Interviewer: The target is the nucleotide exchange factor GrpE from Lactobacillales, possibly just one domain of it: ISNIQKRNAKERQDAAKYRSQSLAQNLLNVIDNLERAIASPSESEDAQNLKKGIEMVYESFLYALKEEGIEEIDALDQPFDPTLHHAVQTVPVEEGQEADLVVQVYQKGYKLKDRVLRPAMVIVSQ

The starting design is a 67-residue minibinder: SESTKEIIRQILEPMEYILDEAKKEKEEELEDDDEDGDDDEDEIRILENIIRLLEDRIEDIKEVLDS

The two are predicted to dock like this:
Amino acid sequence: ISNIQKRNAKERQDAAKYRSQSLAQNLLNVIDNLERAIASPSESEDAQNLKKGIEMVYESFLYALKEEGIEEIDALDQPFDPTLHHAVQTVPVEEGQEADLVVQVYQKGYKLKDRVLRPAMVIVSQ
Amino acid sequence: SESTKEIIRQILEPMEYILDEAKKEKEEELEDDDEDGDDDEDEIRILENIIRLLEDRIEDIKEVLDS
Repeated sequence: ISNIQKRNAKERQDAAKYRSQSLAQNLLNVIDNLERAIASPSESEDAQNLKKGIEMVYESFLYALKEEGIEEIDALDQPFDPTLHHAVQTVPVEEGQEADLVVQVYQKGYKLKDRVLRPAMVIVSQ
Repeated sequence: SESTKEIIRQILEPMEYILDEAKKEKEEELEDDDEDGDDDEDEIRILENIIRLLEDRIEDIKEVLDS
């Protein structure tokens, strides 16, 4: 009986973890759309004011995700780590610069606690 | 401009979809609500935080669009 109760508790914990992961993955699409809207060209003051409002919403999203255990993966100026980063391009090493360093983040990556939801898409020195 | 507002409106649709999904998950957890002496309370709390986040941010976006 005790082993059965422990197994049932673990199954409920696993289900909750996967539901949170599914919701978090869907929220990454919202984050990408917010970033796209912020980055889009705007010519009018009205469009710039709208984008400032959306930027505040974007920051609030990131803050709330962090409270739930979803954090941006450290990438810029870090050693390339294939468990966290995905290199989409390489550039030549500059003088005095080390090889295998992330020199640019093309798309932000996120992790849920210890699980990578999406790697950071990066440009690496070689 | 209207094109910028349209881009912003397109962000609302997936947000409202995710909100509806979170509410459905919470309702399903509450229907299965018997004794909550373990981690089930934490799952409902996570769903409530996601719901609150989405409701607040959807309202903020709508206010930006209506200004």

What is the site like?

Designer: It is mostly helical. Hydrophobic target residues such as Leu27, Val30, Leu50 and Phe61 lie alongside polar and charged ones, including Arg19, Asn33, Glu68 and Arg115. The starting binder has no reliable placement on it. All structures and binding changes here are computed, and none is confirmed by measurement.

Interviewer: What does L54K, in the binder's second helix, do?

Designer: Predicted affinity falls. A hydrophobic side chain becomes a charged one, but neither version docks convincingly, so contacts cannot explain the drop. The start remains the running best.

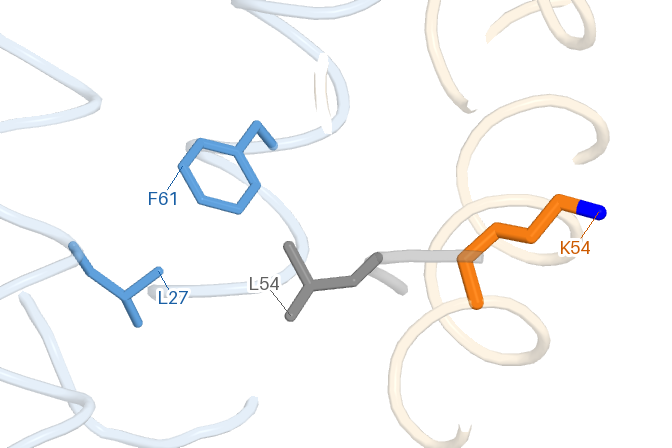
L54K near target Leu27 and Phe61, with the old side chain gray, the new one orange and target residues blue. In every panel, a dashed line is a polar contact in that particular model; some don't hold up in repeat predictions, and the text doesn't count them.

Interviewer: And L53N, next door?

Designer: Computed binding is about level. The small, polar asparagine rests against target Ala64, but that brings no clear benefit, and the edit is dropped.

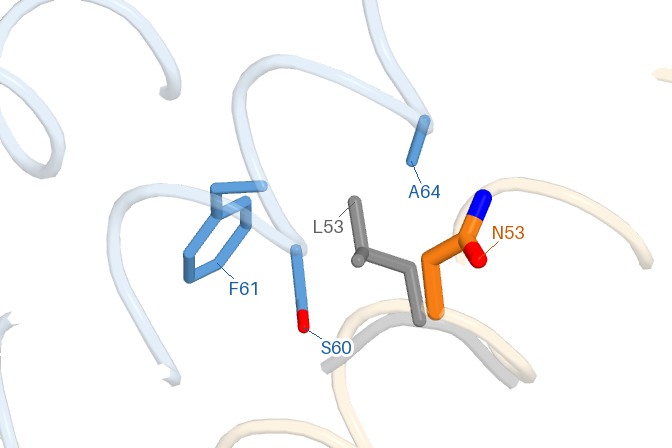
L53N with target Ser60, Phe61 and Ala64.

Interviewer: What about N49H, on the same helix?

Designer: Predicted affinity rises sharply. The binder now has a defined pose, in which His49 lies against target Glu68 and hydrogen-bonds to it. Histidine's larger ring may reach that carboxylate better than asparagine can. This design becomes the running best.

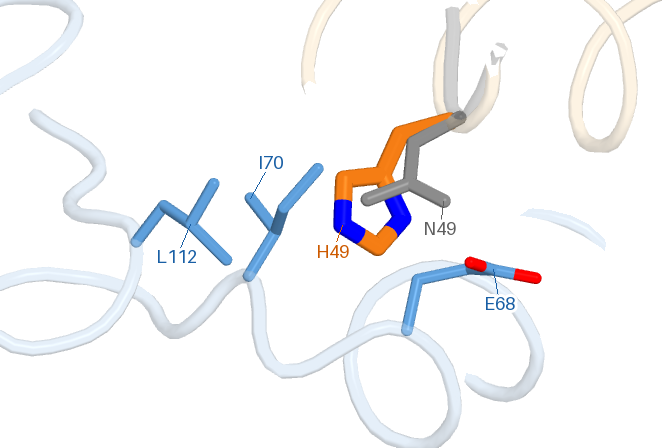
N49H with target Glu68, Ile70 and Leu112, the old binder laid onto the new pose.

Interviewer: How does K5P, early in the first helix, fare?

Designer: It is predicted to bind far worse. Proline touches target Leu50 just as lysine does, and binder Ile7 and Leu65 even gain contacts, so lost packing is not an evident cause. Proline lacks a backbone hydrogen-bond donor and may distort the helix. Lys5 stays.

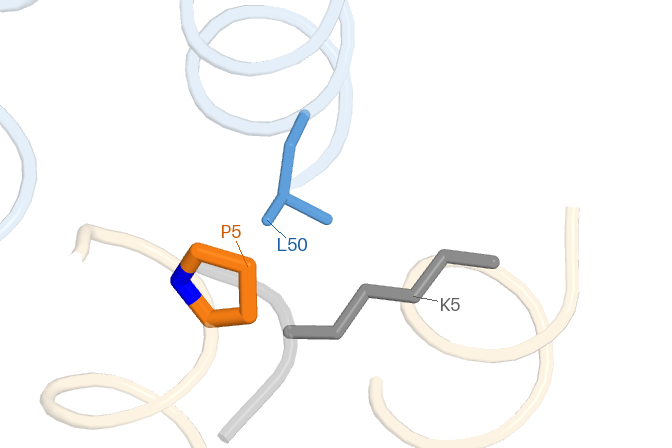
K5P beside target Leu50.

Interviewer: And its neighbour, T4S?

Designer: Expected affinity hardly moves. Threonine sits against target Ala47 and Leu50, while serine, a methyl group smaller, only grazes them. That methyl seems to contribute little, and the running best keeps Thr4.

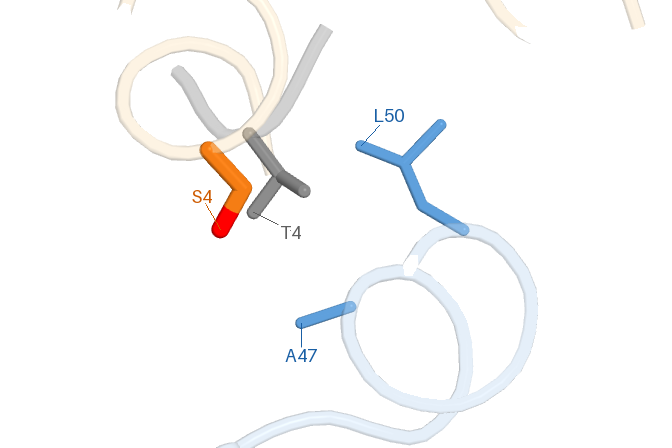
T4S with target Ala47 and Leu50.

Interviewer: What happens with M15F, midway along the first helix?

Designer: Computed binding goes down steeply. Met15 nestles against target Val30 and Phe61, whereas the phenylalanine version cannot be placed reliably. A flexible chain probably fits this hydrophobic spot in a way that a rigid ring cannot, so methionine stays.

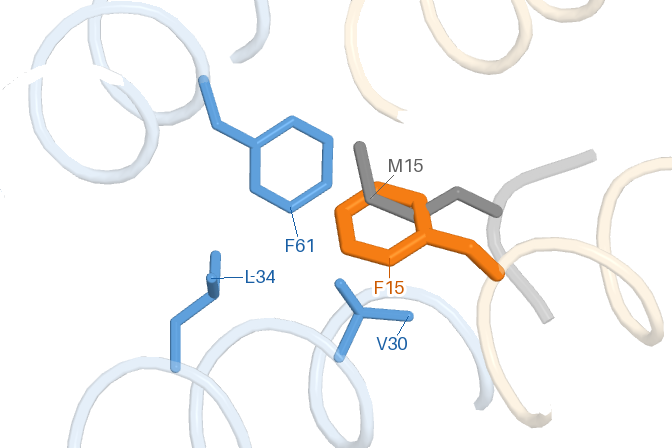
M15F with target Val30, Leu34 and Phe61.

Interviewer: The next step is P14Q, one residue earlier.

Designer: That is expected to enhance affinity. Glutamine preserves proline's contact with target Val30 and adds a hydrogen bond to target Asn33, while binder Thr4 picks up target Lys51. The gain could come from the new bond, from removing a mid-helix proline, or both. The running best now carries N49H+P14Q.

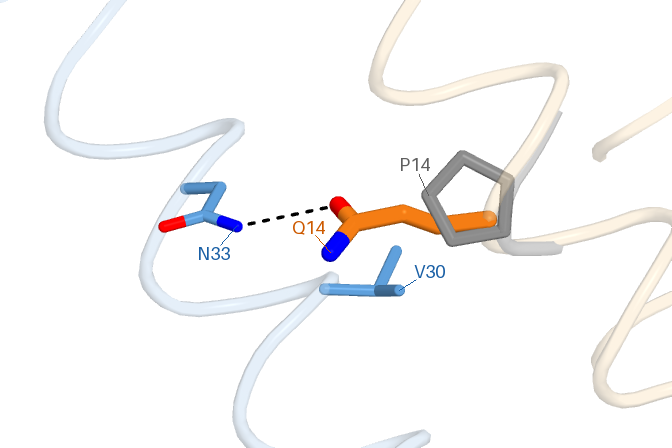
P14Q with target Val30 and Asn33.

Interviewer: What about I18A, a turn further along?

Designer: Predicted affinity falls a long way. Ile18 presses against target Asn26, but alanine only skims that residue and nearby Leu23 and Leu27. Some contacts form elsewhere, while others disappear, including that of binder Gln14 with target Val30. Isoleucine's bulk may help seat the first helix, and it is retained.

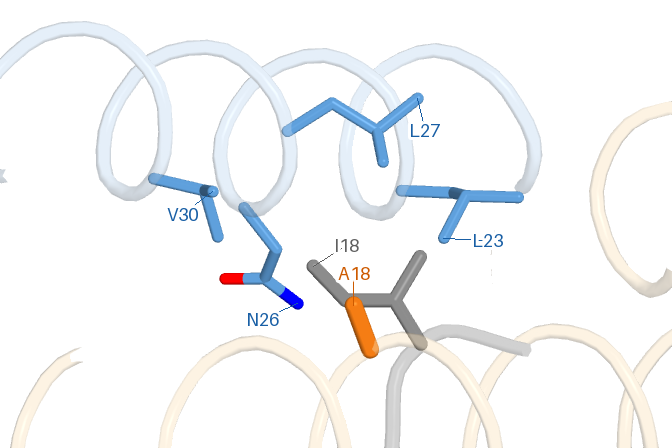
I18A with target Leu23, Asn26, Leu27 and Val30.

Interviewer: Back on the second helix, what does L54G do?

Designer: It is predicted to bind about as well as the running best. Glycine gives up leucine's contact with target Leu27, and the binder's hydrogen bonds to target Gln13 and Ser20 also go. New contacts may compensate, including a salt bridge from binder Asp36 to target Arg12. The edit is not carried forward.

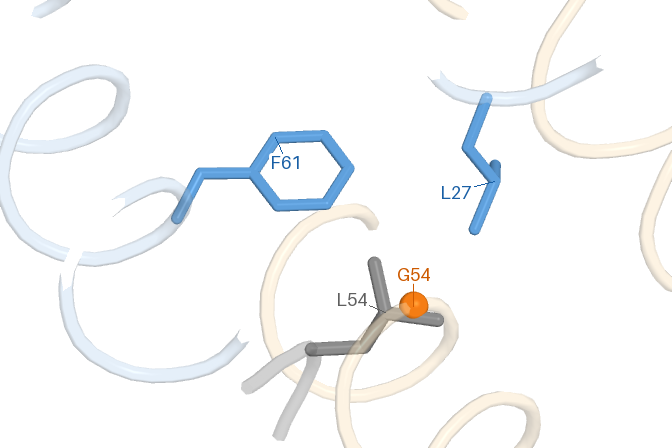
L54G with target Leu27 and Phe61.

Interviewer: And L53K?

Designer: This is expected to reduce affinity greatly. Leu53 sits among target Leu27, Ala64, Leu65 and Glu68. Lysine instead forms a salt bridge with target Glu67, the pose shifts, and binder Met15 loses target Phe61. A charge seems poorly suited to this largely hydrophobic patch, so leucine stays. The earlier asparagine may have cost nothing because that design had no settled pose to lose.

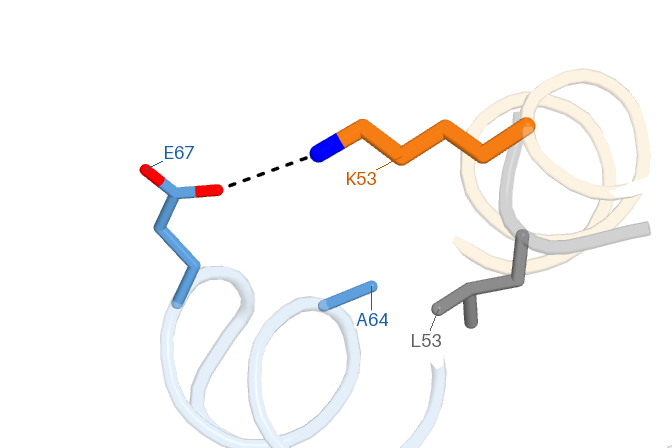
L53K with target Ala64 and Glu67, the old binder laid onto the new pose.

Interviewer: What comes of E25N, late in the first helix?

Designer: Computed binding is essentially unchanged. Glu25 makes a salt bridge with target Arg19, whereas asparagine merely brushes target Arg19 and Leu23. That bridge appears dispensable, though without a gain the edit is left out.

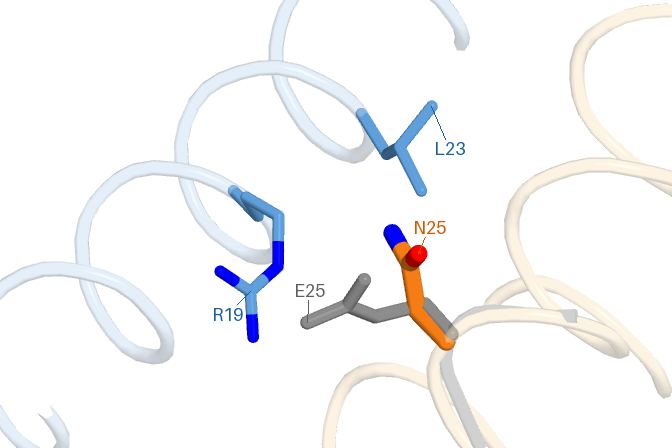
E25N with target Arg19 and Leu23.

Interviewer: And E25W at the same position?

Designer: Predicted affinity falls heavily. Tryptophan spreads across target Arg19, Ser20 and Leu23, but binder Thr4 loses target Lys51, and binder Asp39 loses target Gln13. Since asparagine gives up the salt bridge harmlessly, the likelier problem is a bulky ring altering how the binder sits. Glu25 remains.

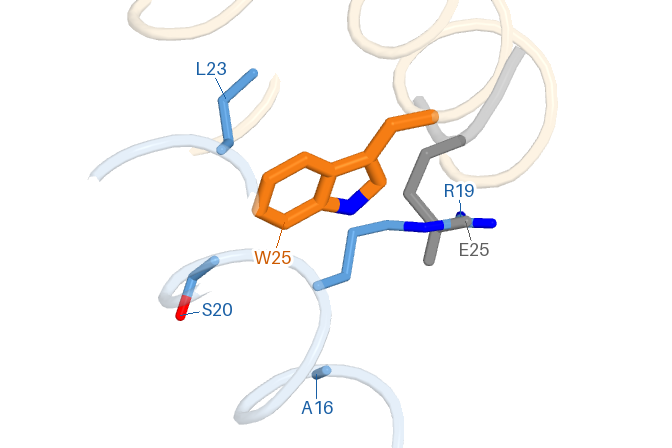
E25W with target Ala16, Arg19, Ser20 and Leu23.

Interviewer: How about E43Q, in the second helix?

Designer: The design is predicted to bind much worse. Glu43 lies against target Ala16 and Lys17, hydrogen-bonds to target Ser20 and forms a salt bridge with target Arg115. Glutamine keeps only a glancing contact with that serine. The two side chains are nearly the same size, which points to the negative charge as the important feature. The edit is discarded.

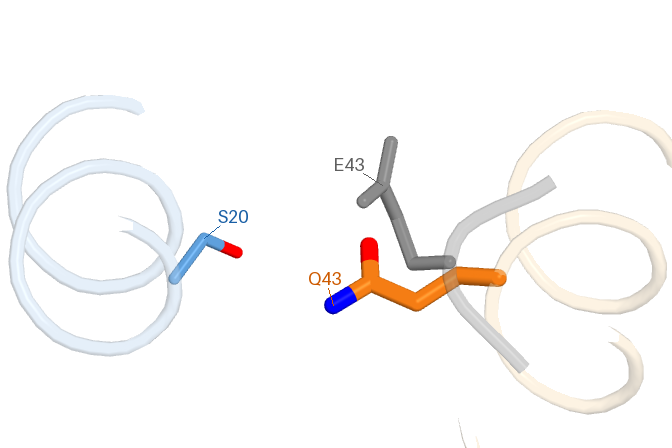
E43Q with target Ser20, the old binder laid onto the new pose.

Interviewer: What does L53F give?

Designer: Computed binding goes down by a wide margin. Phenylalanine keeps target Ala64 and reaches target Phe61, but gives up leucine's packing with target Leu27, Leu65 and Glu68. Binder Glu43 also slips off target Lys17. Hydrophobicity alone seems insufficient here, and shape probably matters too. Leu53 is kept.

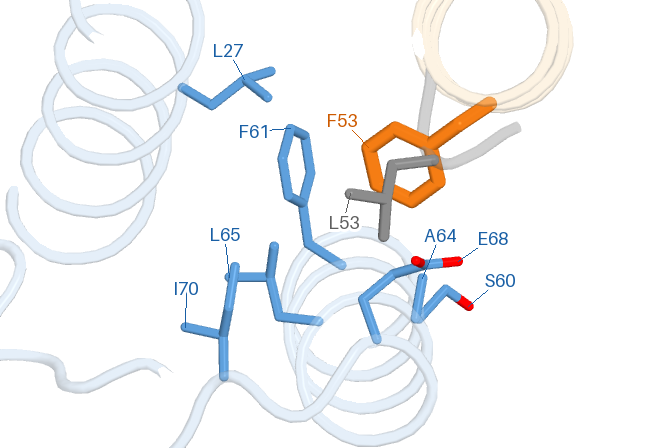
L53F with target Leu27, Ser60, Phe61, Ala64, Leu65, Glu68 and Ile70.

Interviewer: And E43F?

Designer: It is expected to reduce affinity severely. The ring leans on target Ser20 but can replace neither glutamate's hydrogen bond there nor its salt bridge to target Arg115. Binder Asp39 and Leu47 lose contacts as well. As with glutamine, the missing charge is a plausible cause, and Glu43 stays.

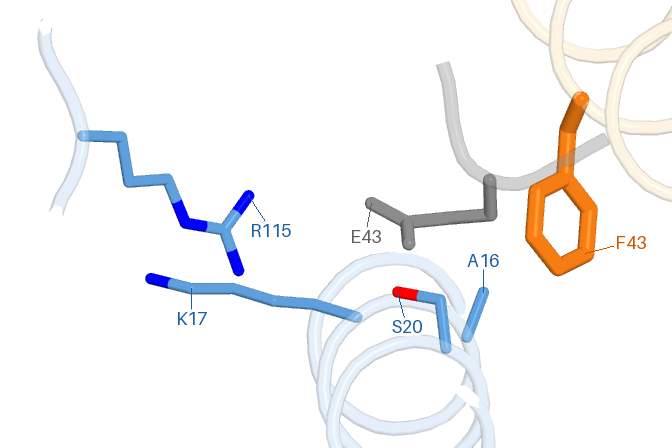
E43F with target Ala16, Lys17, Ser20 and Arg115.

Interviewer: What about D39N, a turn earlier on that helix?

Designer: Predicted affinity holds roughly steady. Asp39 touches and hydrogen-bonds to target Gln13, while asparagine finds no lasting partner, and binder Glu43 gains packing against target Ser20. The Gln13 contact looks optional, so its loss alone probably does not explain the drops in other steps. The running best is unchanged.

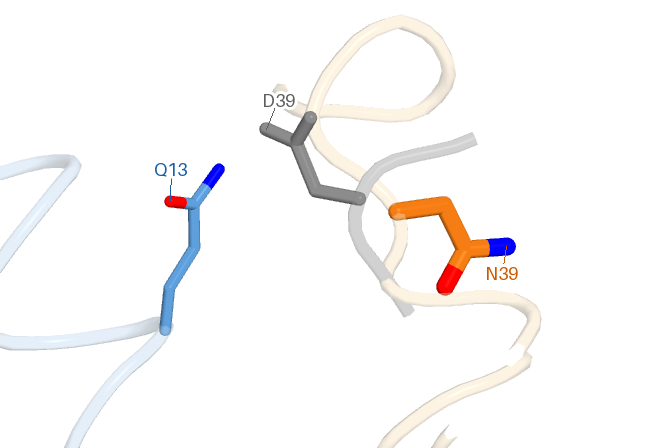
D39N beside target Gln13.

Interviewer: Which design is best overall?

Designer: The one with N49H+P14Q, which has a confidently modelled interface and is predicted to bind far better than the start: SESTKEIIRQILEQMEYILDEAKKEKEEELEDDDEDGDDDEDEIRILEHIIRLLEDRIEDIKEVLDS

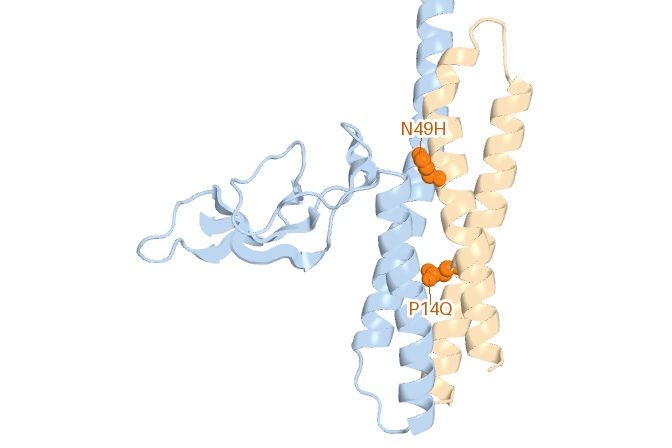
The whole final complex, with the target pale blue, the binder pale orange and the side chains changed by N49H+P14Q as orange spheres.

Interviewer: So what does this target want from a binder?

Designer: The predictions favor two helices with well-fitted hydrophobic side chains and a few specific polar partners. On the binder's first helix, that means flexible Met15 against target Val30 and Phe61, the bulk of Ile18 at target Asn26, and helix-friendly Gln14 bonding to target Asn33. On the second, it means negatively charged Glu43 for target Arg115, His49 bonding to target Glu68, and aliphatic Leu53 among target Leu27, Ala64 and Leu65.

The binder appears to tolerate serine at 4, asparagine at 25 or 39, and glycine at 54, although lysine at 54 lowers predicted affinity in the starting design. The predictions argue against proline in the first helix, aromatic rings at 15, 25 or 53, trimming 18 to alanine, lysine at 53 and removing the charge at 43.